A minibinder against a DUF3791 domain-containing protein

The surface that the binder covered was a largely helical face of a DUF3791 domain-containing protein from Bacteroidota, with nonpolar side chains in the middle and charged ones around the rim. A 67-residue minibinder lay across it with two helices. Every structure here, and every gain, loss or tie, was estimated by computation rather than measured.

Target sequence: MEREQVGRIRYMVALISEFAKLYGLAPGRAYLYLKRFGGMDYVEEHYEVLHTLSFAEVLSDLSVICQRHGGFLMYDGYAALPRF

Starting binder: MSYEEKVTKAADEAIEIYKKGMKIVKEAKEKGEIDEEEAEKIANKLIEKMVGYAFGVLDEAEEEEAQ

This is the structural model for those sequences.
Amino acid sequence: MEREQVGRIRYMVALISEFAKLYGLAPGRAYLYLKRFGGMDYVEEHYEVLHTLSFAEVLSDLSVICQRHGGFLMYDGYAALPRF
Amino acid sequence: MSYEEKVTKAADEAIEIYKKGMKIVKEAKEKGEIDEEEAEKIANKLIEKMVGYAFGVLDEAEEEEAQ
């Protein structure tokens, strides 16, 4: 049980750091964005499926989910709004 | 240190604090101060906090390297 939760922490940290790289954000800014726009909730709810997928697939899903919740980052490149 | 190594280190630091926090939660449950449902809610909140903590560590490591 604790070993499974440790795996969740490690996965979430790795995934969010990849999101930061994708959009050229400071890591903490990426975390706050995902928390603000429903990305964190999405990952936590769907962890058992998501951790079996490639980061490319999950990052794409995160981008879409966040946009549906008011986010402004677009996956199709580096067309990010002003940096945080 | 590489970005990947900083990410791993930040996660490891957060996990160590998580484990210490979970020891406290388990002891409180054994004492009857909280029930199983309360302990689970606190544990889930702790996971959220430790993910956030890891990104504070990672931001700090990135800032130090940039100097």

The binder's first helix ran along target V6, I9, V13 and S17, while its second reached from I9 across to P27 and Y31. Each mutant was built on the best design so far, the incumbent, and compared with it.

Mutant 1. Y18F gave a predicted gain. On the binder's first helix, phenylalanine touched target Q5, V6 and I9, just as tyrosine had, so the contacts alone did not explain it. Perhaps this mostly nonpolar patch was better served without a hydroxyl that had no evident target partner. This mutant became the incumbent.

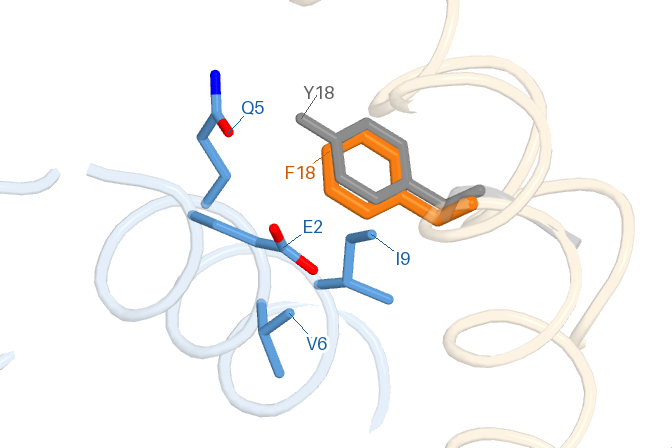
Y18F beside target E2, Q5, V6 and I9, with the old side chain gray, the new one orange and target residues blue. Here and below, any dashes link polar atoms that lie close in one sampled model; the discussion ignores those that don't recur across predictions.

Mutant 2. L58Q badly underperformed in silico. Leucine on the second helix had rested against target P27, whereas glutamine found no lasting partner. Binder D59 also lost its hydrogen bond to the target's G28 backbone, and A54 left V13. A polar amide probably made a poor cover for the proline ring.

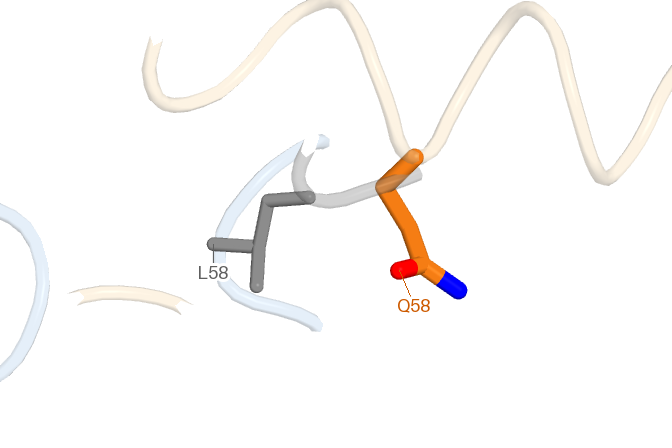
L58Q, with the old binder laid onto the new pose and no target residue near enough to draw.

Mutant 3. V7M ranked far worse. Methionine kept valine's contact with target S17 and extended to V13, but binder A54 no longer touched V13, nor F55 S17. The longer first-helix side chain may have intruded on space that the second helix used.

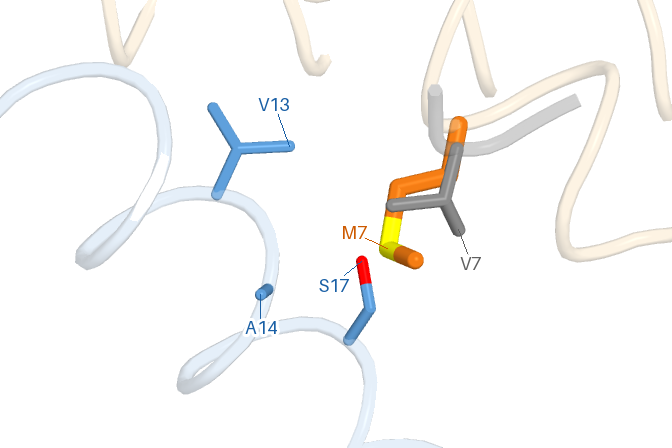
V7M with target V13, A14 and S17.

Mutant 4. Y3S, E48N and F55H together were far less likely to bind, by the model. Binder Y3 had lain against target S17 and K21, E48 near the similarly charged E44, and F55 against V13, I16, S17, P27 and Y31. No reliable pose emerged, so the new contacts were unknown, and this mutant alone could not apportion the blame.

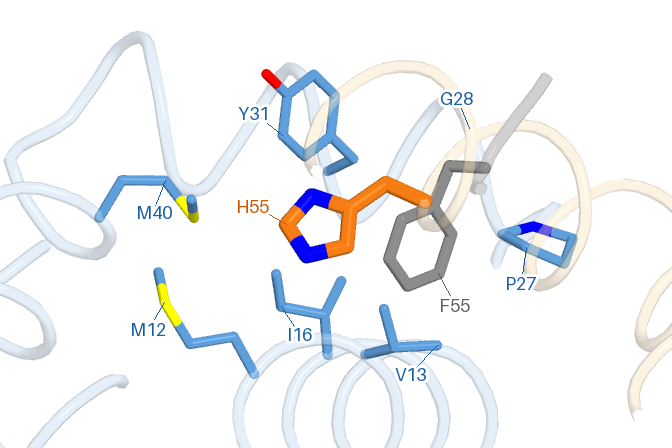
F55H, overlaid on the earlier pose, with target V13, I16, P27 and Y31.

Mutant 5. F55N alone produced a large predicted loss, and the model could not place the binder with confidence. Phenylalanine had bridged target V13 and I16 on one side and P27 and Y31 on the other. A small polar amide presumably could not fill that hydrophobic site, and would be costly to bury there.

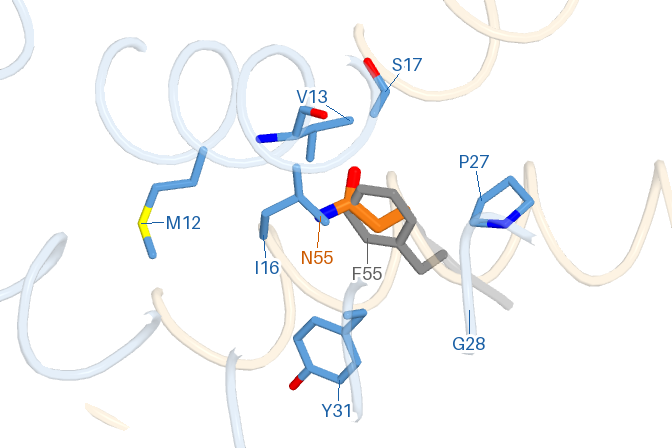
F55N, overlaid on the earlier pose, among target V13, I16, P27 and Y31.

Mutant 6. Y3M was far inferior by the score. Tyrosine had hydrogen-bonded to the backbone of target S17 and leaned on S17 and K21, while methionine touched P27 instead. The neighbouring salt bridge from binder E4 to target K21 also disappeared. This end of the first helix seemed to need the ring, its hydroxyl or both.

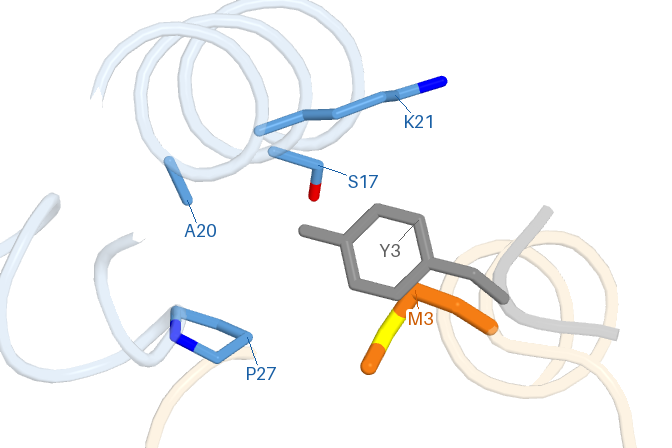
Y3M with target S17, A20, K21 and P27.

Mutant 7. G52I ranked much worse. Glycine on the second helix had only grazed target Y31, and isoleucine now pressed against it. Binder E48 gained a salt bridge to target K35, but V51 lost Y31 and F55 lost S17. The contacts gave no clear cause, though a bulky, branched side chain may have been too much for the gap.

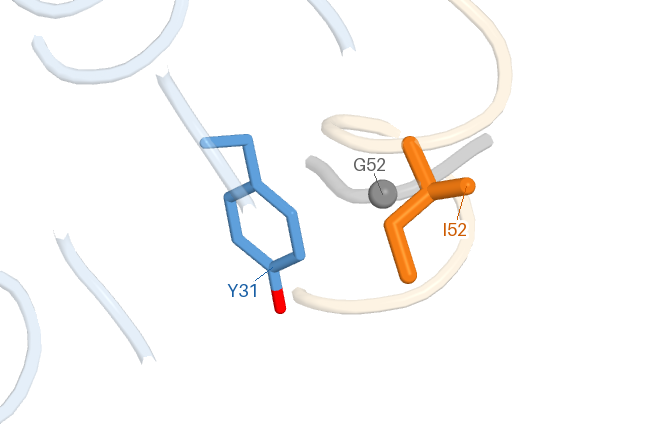
G52I next to target Y31.

Mutant 8. A11M, I47L and F55R underperformed heavily in silico, leaving no trustworthy pose. Binder A11 had sat against target V13, and I47 against Q5 and I9. Bringing arginine's charge into the hydrophobic site of F55 was a plausible cause, although the other substitutions were not tested separately.

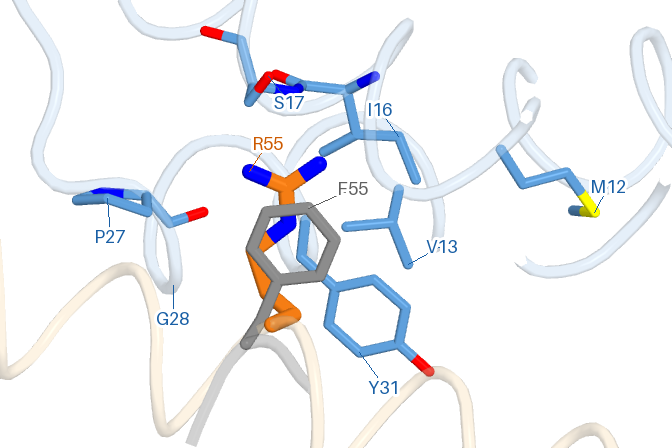
F55R, overlaid on the earlier pose, near target V13, I16, P27 and Y31.

Mutant 9. A54V brought a large predicted loss. Valine touched target V13 as alanine had, and the second helix picked up contacts with I9 and G28. On the first helix, however, A11 lost V13 and Y3 lost its hydrogen bond to the S17 backbone. The extra bulk may have nudged that helix away from the target.

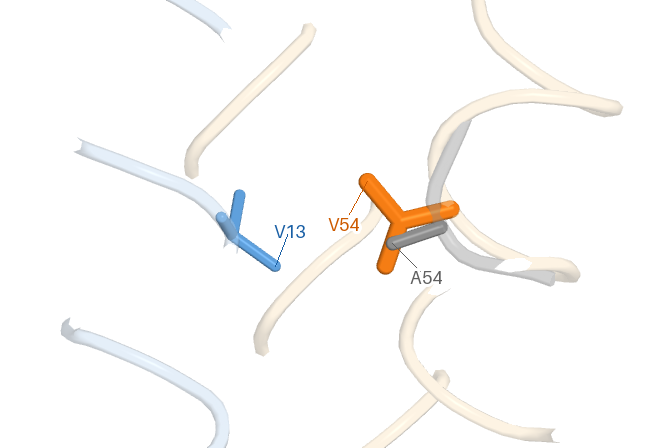
A54V against target V13.

Mutant 10. T8N, G52D and E62Y together ranked worse. Binder position 8 still only brushed target R10. D52 lay against target Y31, made a backbone hydrogen bond with it and formed a salt bridge with K35, while Y62 added A26 to the existing P27 contact. These new interactions did not explain the decline, and no one substitution could be singled out.

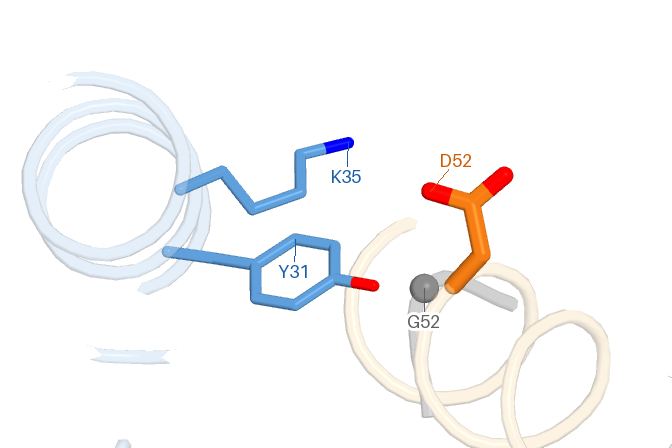
G52D with target Y31 and K35.

Mutant 11. With A54R, L58V and D59E, the binder was much less likely to bind, by the model, and had no dependable pose. The original residues had met target V13, P27 and the G28 backbone, respectively. Since even valine had fared poorly at binder position 54, arginine was a suspect, but all three sites changed at once.

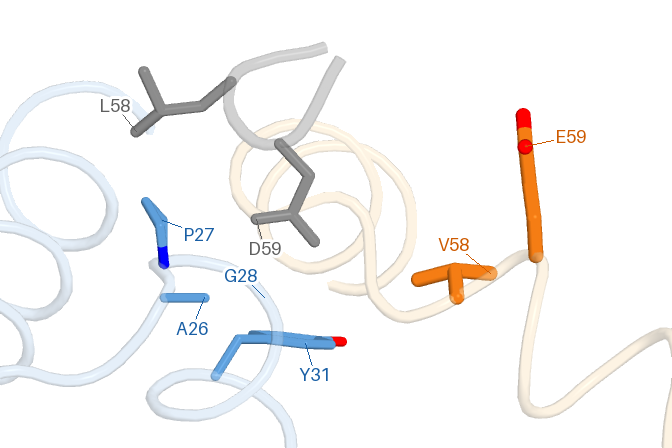
L58V and D59E, overlaid on the earlier pose, by target A26, P27, G28 and Y31.

Mutant 12. V51A, F55M and E62D were far inferior by the score, and their placement was uncertain. Binder V51 had covered target I9, M12 and Y31, and E62 had touched P27. Shortening those side chains while exchanging the F55 ring for a flexible chain may have loosened the second helix's fit, so methionine could not be judged by itself.

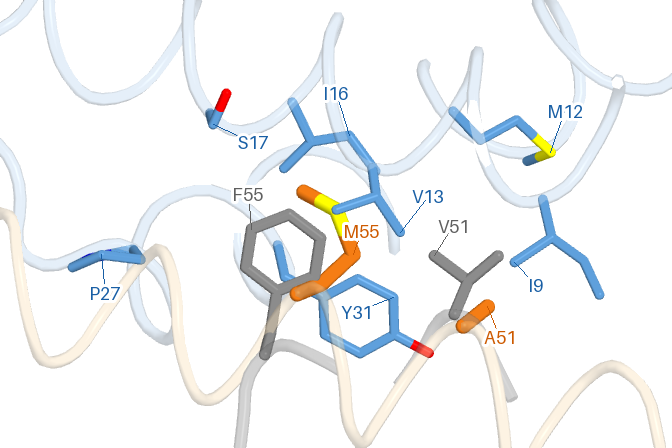
V51A and F55M, overlaid on the earlier pose, with target I9, M12, V13, I16 and Y31.

Mutant 13. A large predicted loss followed K19S, E48K and D59A, with no convincing pose. Binder K19 had scarcely reached target E2 and V6. Lysine at 48 might have complemented target E44, but could also have repelled K35, and alanine at 59 had no side chain able to hydrogen-bond to G28. The individual effects remained unresolved.

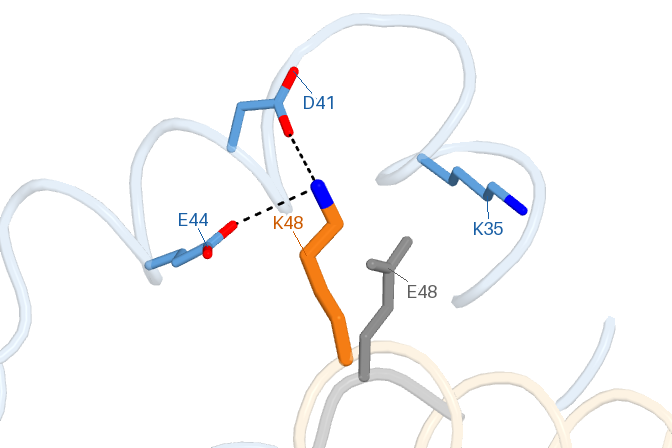
E48K with target K35, D41 and E44.

Mutant 14. F55H, now on its own, ranked far worse and again gave no reliable pose. This substitution was therefore enough to account for mutant 4. Histidine kept an aromatic ring, but its polar nitrogens probably suited the site around target V13, I16 and P27 poorly.

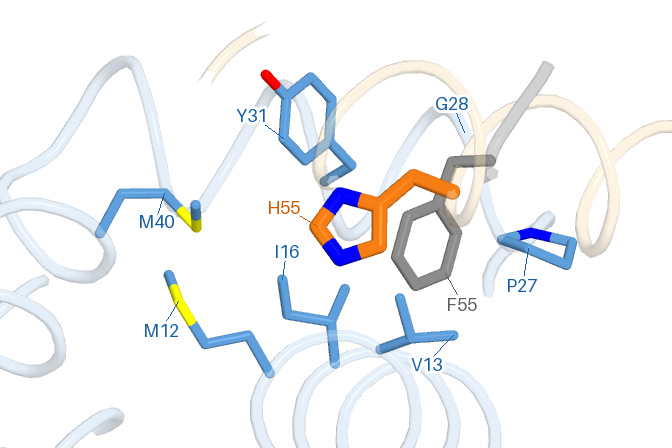
F55H alone, overlaid on the earlier pose, with target V13, I16, P27 and Y31.

Mutant 15. G52A, F55I and D59N outperformed the incumbent in silico. Alanine settled against target Y31, and isoleucine retained V13, I16, P27 and Y31, though not S17. Asparagine kept the hydrogen bond to the G28 backbone and also nestled against P27 and G28. Elsewhere, binder M50 gained target I9, V51 lost Y31, and K26 lost its salt bridge to E2. Position 55 evidently did not require a ring in this setting, but the credit belonged to the combination, which became the incumbent.

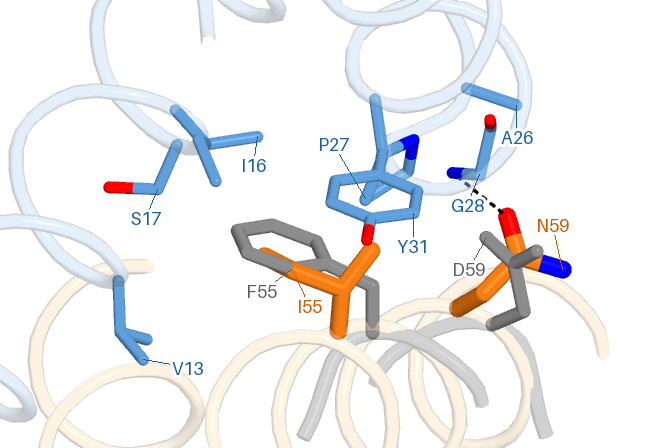
F55I and D59N with target V13, I16, P27, G28 and Y31.

Mutant 16. I15K, F18L and I55T underperformed that new incumbent by a wide margin in silico, and could not be placed confidently. Binder I15 had covered target V6, I9 and R10, with F18 alongside. Lysine brought a positive charge toward R10, leucine was smaller than the ring it replaced, and threonine made position 55 more polar. Any of these could have contributed.

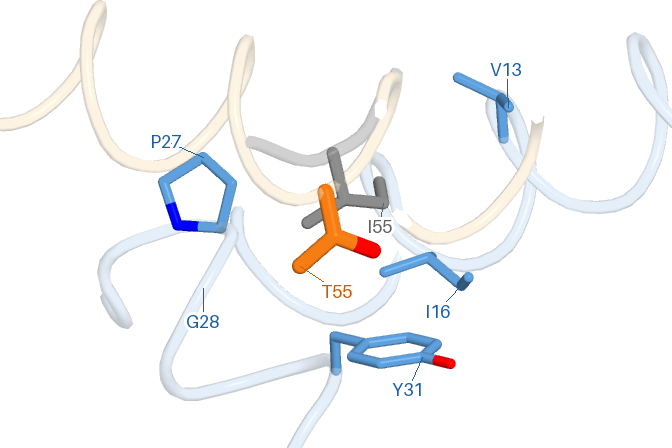
I55T, overlaid on the earlier pose, with target V13, I16, P27 and Y31.

Mutant 17. E4W, I15W and N59V ranked far worse, with no credible pose. The new side chains could make neither binder E4's salt bridge to target K21 nor N59's hydrogen bond to G28, and tryptophan at 15 may have crowded V6 and I9. Which mattered most was unclear.

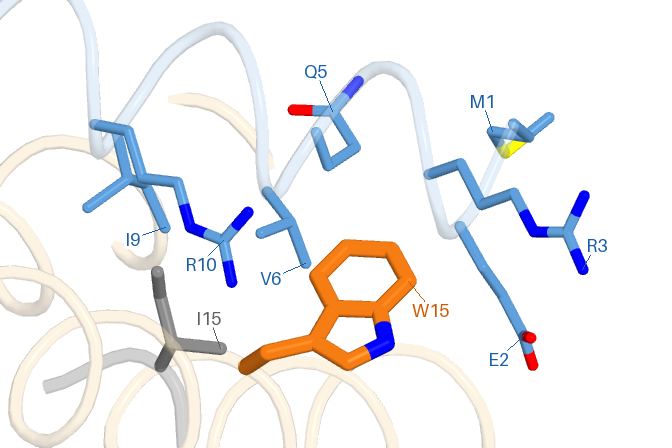
I15W with target Q5, V6, I9 and R10.

The best design overall was mutant 15, carrying Y18F, G52A, F55I and D59N. It ranked far better than the start, and its interface was predicted with confidence.

Final binder: MSYEEKVTKAADEAIEIFKKGMKIVKEAKEKGEIDEEEAEKIANKLIEKMVAYAIGVLNEAEEEEAQ

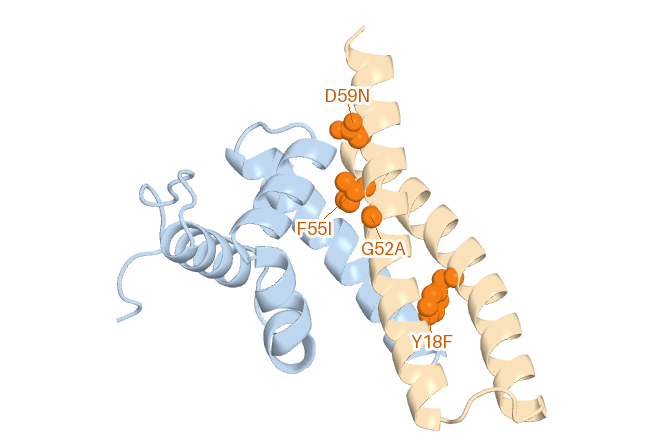
The final complex, with the target pale blue, the binder pale orange and the side chains that differ from the start as orange spheres.

For this target, the predictions favored a closely fitted hydrophobic centre. Binder position 55 needed a substantial nonpolar side chain, phenylalanine or isoleucine, against target V13, I16, P27 and Y31. Leucine at 58 suited target P27, and phenylalanine at 18 suited V6 and I9, where binder I15, I47, M50 and V51 completed the cover. Small residues were preferred nearby: valine at 7, alanine at 54, and glycine or alanine at 52.

At the edges, the favored design kept tyrosine at 3 for the target's S17 backbone and asparagine at 59 for the G28 backbone. Binder E4, D12 and E48 paired with target K21, R10 and K35, though none of these salt bridges was tested alone. The predictions argued against polar side chains at 55 or 58, against bulk at 7, 52 or 54, and against assuming that an added contact meant a better design.